Mutating a minibinder against a Micromonas NADH dehydrogenase assembly factor

The target is NADH dehydrogenase [ubiquinone] 1 alpha subcomplex assembly factor 3 from Micromonas.

Target sequence: MGAGGSSVIDTYTERGFVVGGVEHRGSVFLYQDMTLLWKVKDIAEVTQASLTAAHALRPPPDLLIVGCGARIGALPRETAEFFRDGETAVEVLDTPNAVATYNILVQEGRSVAAAMILPRTEG

Starting binder: SEEQLQALFRRLFGVSLSEFRNDPEVANRVLGLKPEEAEALSEAEIEAKKKAFLDVVEDMAEGYFNQ

Folding the sequences together gives this model.
């Protein structure tokens, strides 16, 4: 799909994301050609550990897109500050906008990863 | 499986899972802890951060290898 091995997100449902034609149930973390399971259902559940994994990636992406669900939310302050001194910028958007933005950046050949929470939280 | 976790960990982070578990310098680098930050944390706090990090990676591995 995208240059450098990244795949666009084809679509999403209340239960998962379709990436490169393959359905992945649950929230996903996208890095290069990998679609990884991310057991985060709500932005409030995003821990520093979850985003530390994004910060620890080698090679580091230039940008991490965080799709925070159906509603715009904010990263915990410590987590946001963690990335300010790092090599990866972070952009938090509601998941529909995060998907659209991620796809544009992948198609432009940009170095981008994504952490996508389903746009509907289910308990 | 442990083998799958080890493979993914190296692929994502460029160091081995064994080094992360057993070498404090490697662990602190992966966790993004500067030397002064690491010195400010207790051993228990560092171990908690390592465990939380590995829980995330284990979830990633489970999903990745079951696709």
């Amino acid at each position: 799909m995208g240059a450098g091995g990244s795949s666009v997100i084809d679509t999403y449902t209340e239960r998962g994301f379709v990436v490169g034609g393959v359905e992945h149930r649950g929230s996903v973390f996208l890095y290069q050609d990998m679609t990884l399971l991310w057991k985060v259902k709500d932005i409030a559940e995003v821990t520093q550990a979850s985003l530390t994994a994004a910060h620890a990636l080698r090679p580091p992406p230039d940008l991490l897109i965080v799709g925070c669900g159906a509603r715009i939310g904010a990263l915990p302050r410590e987590t946001a500050e963690f990335f300010r001194d790092g090599e990866t910028a972070v952009e938090v958007l509601d998941t529909p906008n995060a998907v659209a933005t991620y796809n544009i950046l992948v198609q432009e050949g940009r170095s981008v990863a994504a952490a996508m929470i389903l746009p509907r939280t289910e308990g | 499986s442990e083998e799958q976790l080890q493979a993914l960990f190296r692929r994502l982070f460029g160091v081995s899972l064994s080094e992360f578990r057993n070498d404090p310098e490697v662990a602190n680098r992966v966790l993004g802890l500067k030397p002064e930050e690491a010195e400010a944390l207790s051993e228990a706090e560092i171990e908690a951060k390592k465990k939380a990090f590995l829980d995330v990676v284990e979830d990633m591995a489970e999903g990745y290898f079951n696709q």

All structures and effects come from computational prediction and comparison of interfaces, not from measurement.

1. Problem: The baseline, meaning the best design so far, is initially the starting binder. Its final residue, Q67, hydrogen-bonds to target H24. What does Q67H do? Solution: The mutant ranks about level and is not kept. Histidine rests against H24 without the hydrogen bond, suggesting that this bond contributes little.

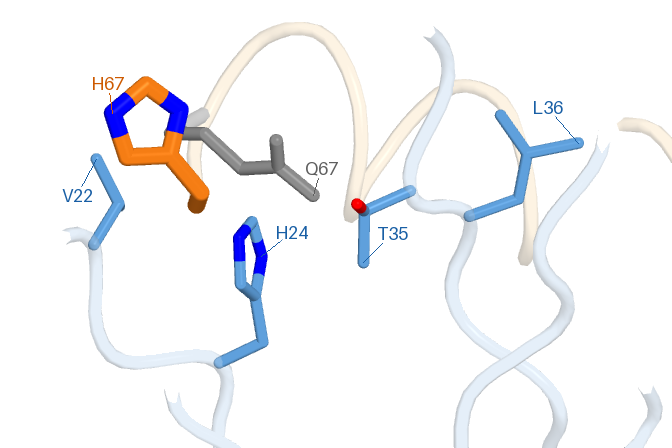
Q67H beside target V22, H24, T35 and L36, with the old side chain gray, the new one orange and target residues blue. Throughout, dashed lines are the polar contacts of just the one model drawn; the text goes by what most predictions agree on, which may be fewer bonds.

2. Problem: D59, in the binder's fifth helix, lies against target K39 and forms a salt bridge with it. How does D59Q fare? Solution: It is predicted to be harmless, and the baseline stands. Glutamine still touches K39 but has no charge, so the salt bridge appears dispensable.

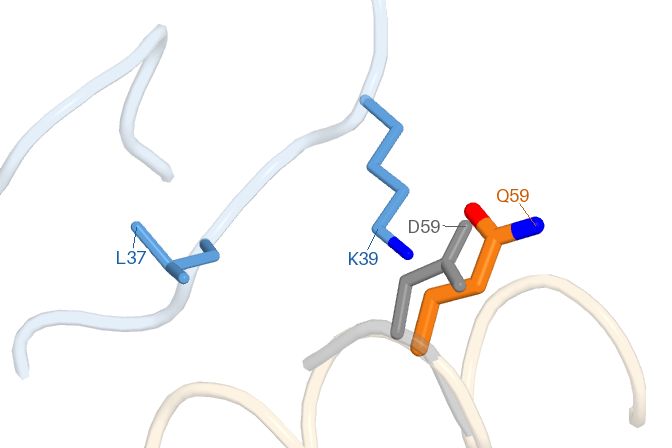
D59Q with target L37 and K39.

3. Problem: R11, in the binder's first helix, pairs with the charge of target D33 and leans on M34. What follows from R11N? Solution: The ranking hardly moves, so arginine stays. The shorter asparagine gives up both contacts and only grazes target R58. Water probably competes with this charge pair, limiting its value.

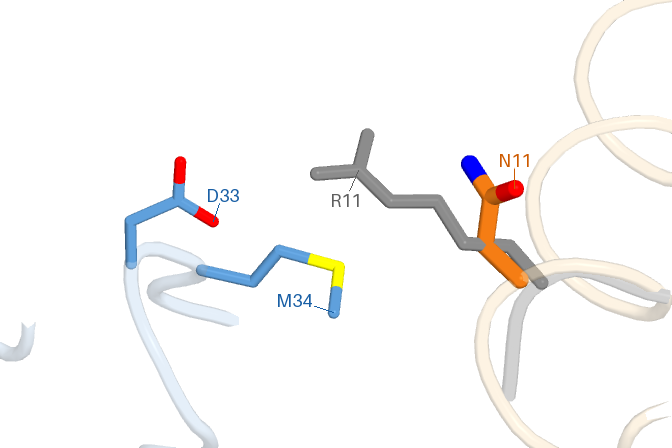
R11N with target D33 and M34.

4. Problem: V30, in the binder's third helix, just brushes target T52 and A56. How does V30I compare? Solution: It scores level with the baseline and is set aside. Isoleucine's extra carbon brings firmer contact with A56, apparently too small a gain to register.

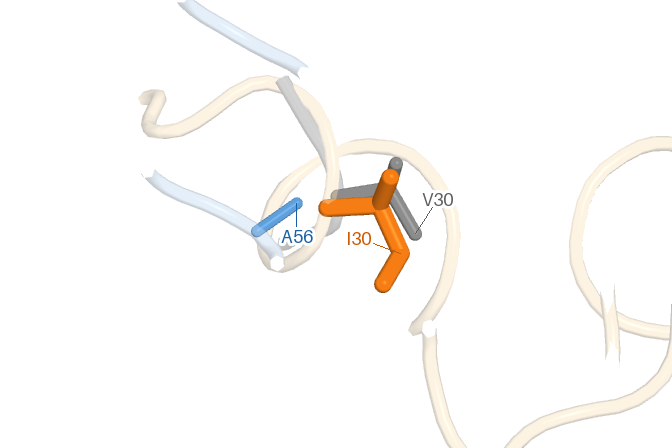
V30I with target A56.

5. Problem: Binder D59 makes its salt bridge to target K39 with a short side chain. What happens with the longer one of D59E? Solution: The effect is neutral, and aspartate remains. Glutamate touches K39 but loses the bridge despite keeping the charge. As with glutamine, that pairing seems to matter little.

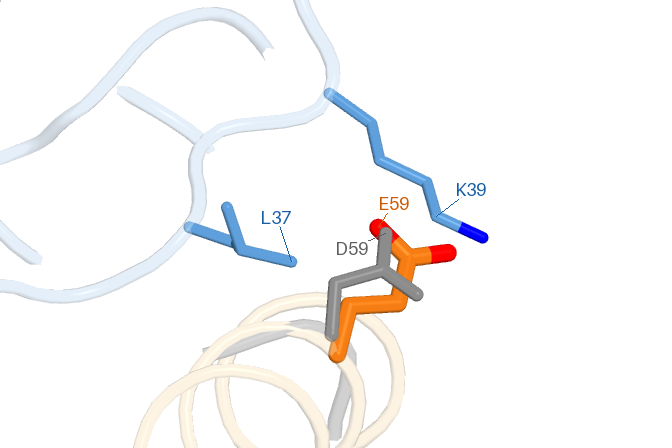
D59E with target L37 and K39.

6. Problem: G32, in a binder loop, sits at the edge of contact with target H55 and F82. What is the effect of G32S? Solution: The mutant ranks no better or worse, and glycine stays. Serine hydrogen-bonds to H55, while binder K34 loses its salt bridge to target D85. The two changes may offset each other.

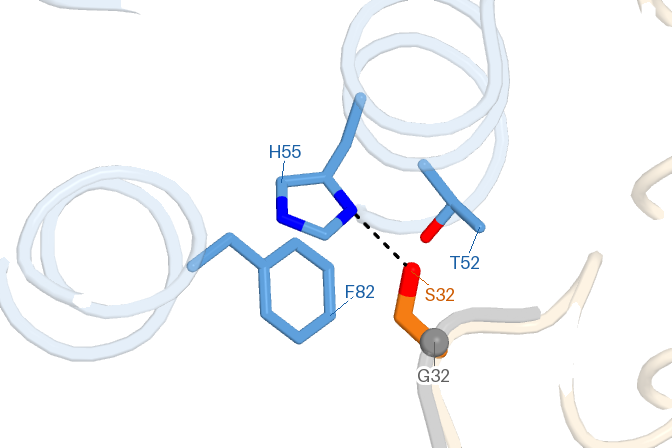
G32S with target T52, H55 and F82.

7. Problem: Binder L12, in the first helix, nestles against target Y31, M34, L36 and L57, with a backbone hydrogen bond to R58. Its neighbor F13 covers target A53, A56 and L57. In the binder's fifth helix, V56 meets target A49 and S50, and M60 meets target F29 and L36. How does L12Y/F13D/V56Q/M60W rank? Solution: It ranks far worse and is discarded. The prediction yields no reliable bound arrangement, so new contacts cannot be assigned. Aspartate on a nonpolar patch, or crowding by tyrosine or tryptophan, could be responsible, but this mutant cannot separate the four mutations.

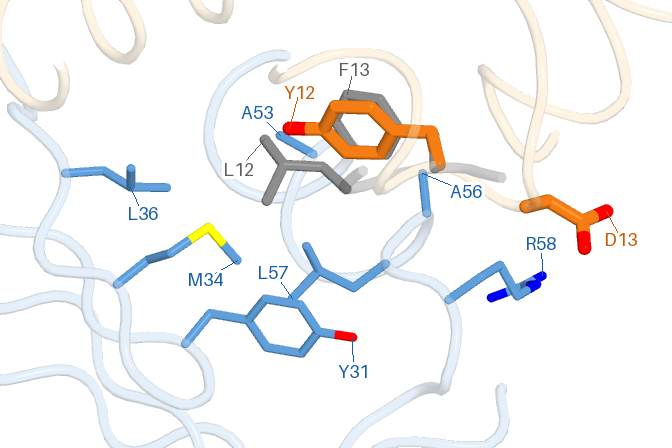
L12Y and F13D, overlaid on the baseline's pose, with target Y31, M34, L36, A53, A56, L57 and R58.

8. Problem: Binder L12 lies among target Y31, M34, L36 and L57. What does the single mutation L12D do? Solution: It is predicted to be very harmful and is dropped. Again the binder cannot be placed with confidence. Aspartate likely removes hydrophobic packing while forcing a charge into an oily pocket.

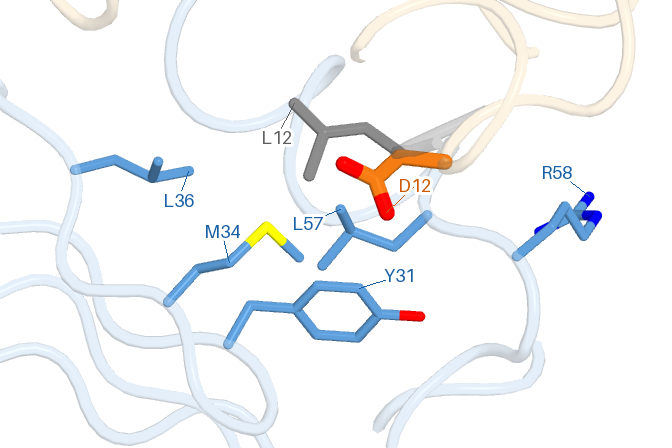
L12D, overlaid on the baseline's pose, with target Y31, M34, L36, L57 and R58.

9. Problem: Binder V56 rests on A49 and S50 of a target helix. How does V56Q fare by itself? Solution: It scores above the baseline and is carried forward. Glutamine hydrogen-bonds to the backbone of A49, although binder F53 loses contact with target A56. Its long, polar side chain probably satisfies a backbone group that valine cannot. V56Q alone therefore does not explain the result of mutant 7.

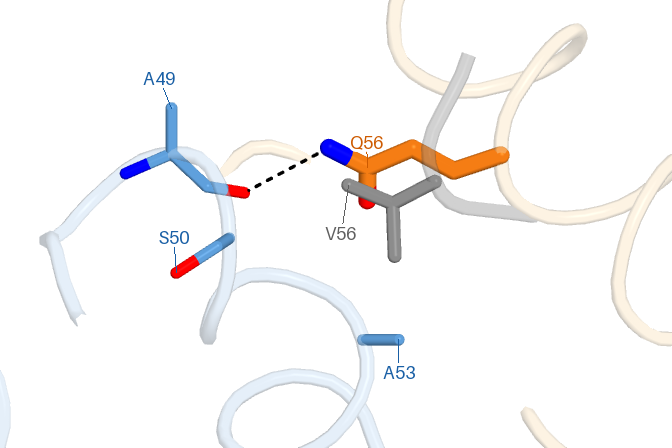
V56Q with target A49, S50 and A53.

10. Problem: The baseline now contains Q56, and binder V30 still only skims target T52 and A56. What does V30I do in this setting? Solution: Once more the ranking is essentially unchanged, and valine stays. Isoleucine again settles against A56, a contact that seems worth little alone.

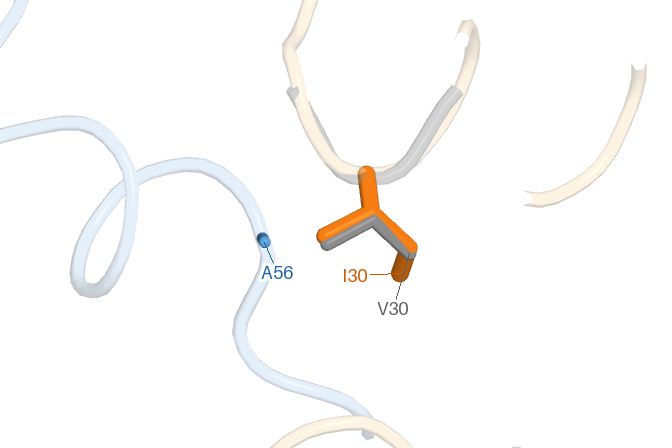
V30I with target A56, in the binder carrying Q56.

11. Problem: S18, in the binder's second helix, has no lasting contact with the target. How does S18E compare? Solution: It is predicted to be harmless but is not adopted. Glutamate makes no stable contact either, which probably explains the indifference.

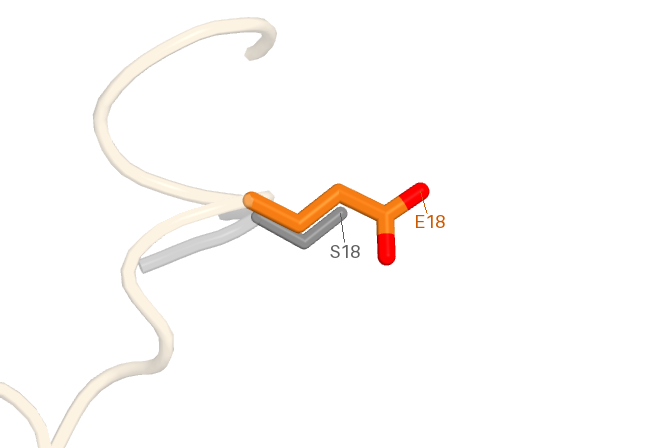
S18E, with no target residue near enough to draw.

12. Problem: G63, in the binder's fifth helix, scarcely reaches target L37. What comes of G63A? Solution: The mutant ranks better and becomes the baseline. Alanine's methyl group fits against L37, plausibly filling a small gap. Alanine also favors helices more than glycine does, which may steady this part of the binder.

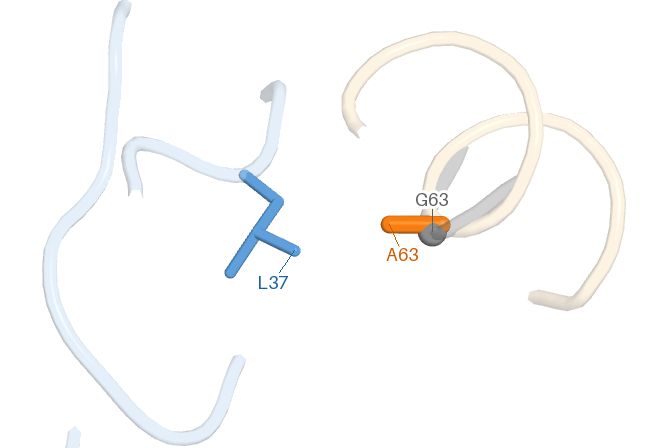
G63A with target L37.

13. Problem: Binder A44, also in the fifth helix, makes no consistent target contact. What does A44E do? Solution: It scores on a par with the baseline, so alanine remains. Glutamate likewise finds no partner on the target and presumably faces water.

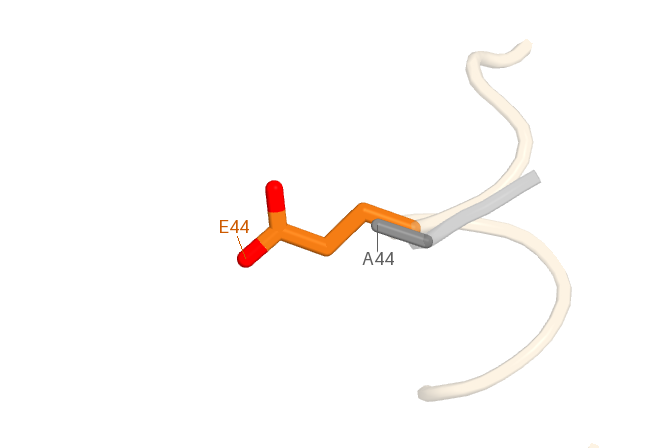
A44E, with no target residue close enough to show.

14. Problem: D23, in a binder loop, lies clear of the target. How does the charge reversal D23R rank? Solution: It makes no appreciable difference and is not retained. Arginine also stays out of contact, so the charge here seems unimportant to the interface.

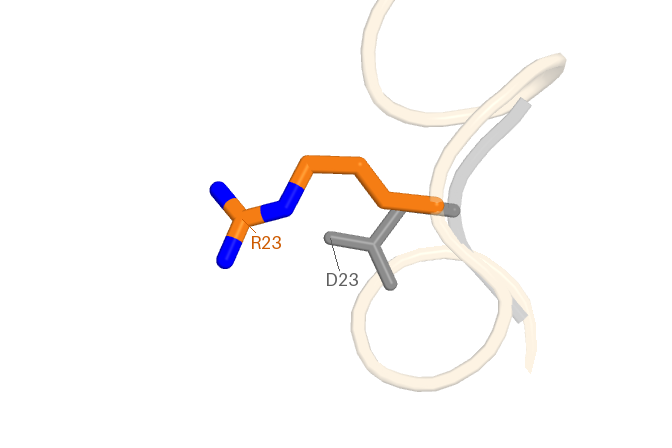
D23R, with no target residue in drawing range.

15. Problem: Binder G32 still lightly touches target H55 and F82. What is the effect of G32D? Solution: The mutant scores far below the baseline and is rejected. Aspartate lies against H55. Elsewhere, binder F53 regains target A56, and binder M60 gains contact with target A53 and a backbone hydrogen bond to L37. These added contacts do not explain the drop. Since serine is tolerated, aspartate's charge or greater size is a likelier cause than the loss of glycine.

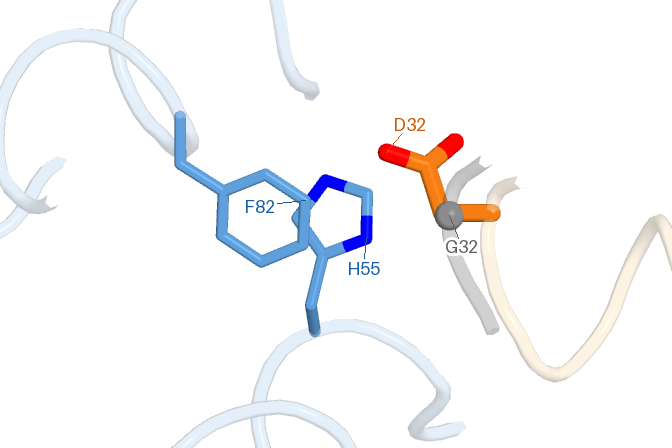
G32D with target H55 and F82.

16. Problem: Binder S18, D23 and F65, the last in the fifth helix, have no persistent target contacts, while V30 grazes target T52 and A56. How does S18E/D23R/V30I/F65Y fare? Solution: The combination is predicted to be helpful, and all four mutations are kept. I30 sits against A56, while E18, R23 and Y65 stay off the target. The first three mutations are each neutral alone and F65Y is never tried singly, so none can take the credit, and the contacts leave the gain unexplained.

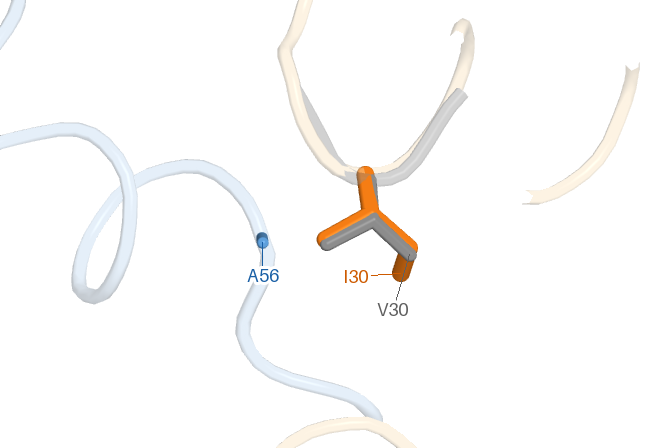
V30I in the combined mutant, with target A56.

The best design carries S18E/D23R/V30I/V56Q/G63A/F65Y. It ranks far better than the start, and its interface is predicted with confidence.

Final binder: SEEQLQALFRRLFGVSLEEFRNRPEVANRILGLKPEEAEALSEAEIEAKKKAFLDQVEDMAEAYYNQ

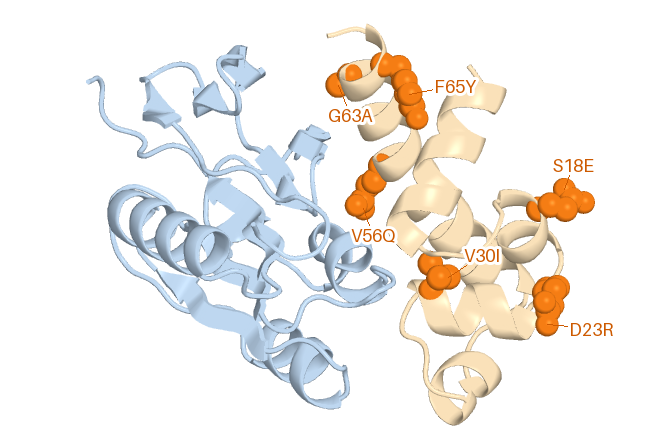
The final complex, with the target pale blue, the binder pale orange and the side chains that differ from the start as orange spheres.

The predictions favor a hydrophobic core at this interface. Binder L12 has the clearest support, with its nonpolar side chain among target Y31, M34, L36 and L57. Around it, binder L8, F13, F53, M60 and Y64 cover a largely nonpolar surface that includes target F29, L36 and A53, though none is tested alone.

Beside that core, the predictions favor glutamine at binder position 56, reaching the backbone of target A49, and alanine at 63, against target L37. The polar contacts of binder R11, D59 and Q67 can each be lost at little predicted cost, and single mutations at binder positions 18, 23, 30 and 44 have little effect. The changes to avoid are aspartate at binder position 12, aspartate at 32, where glycine or serine serves, and the combined core replacement of mutant 7.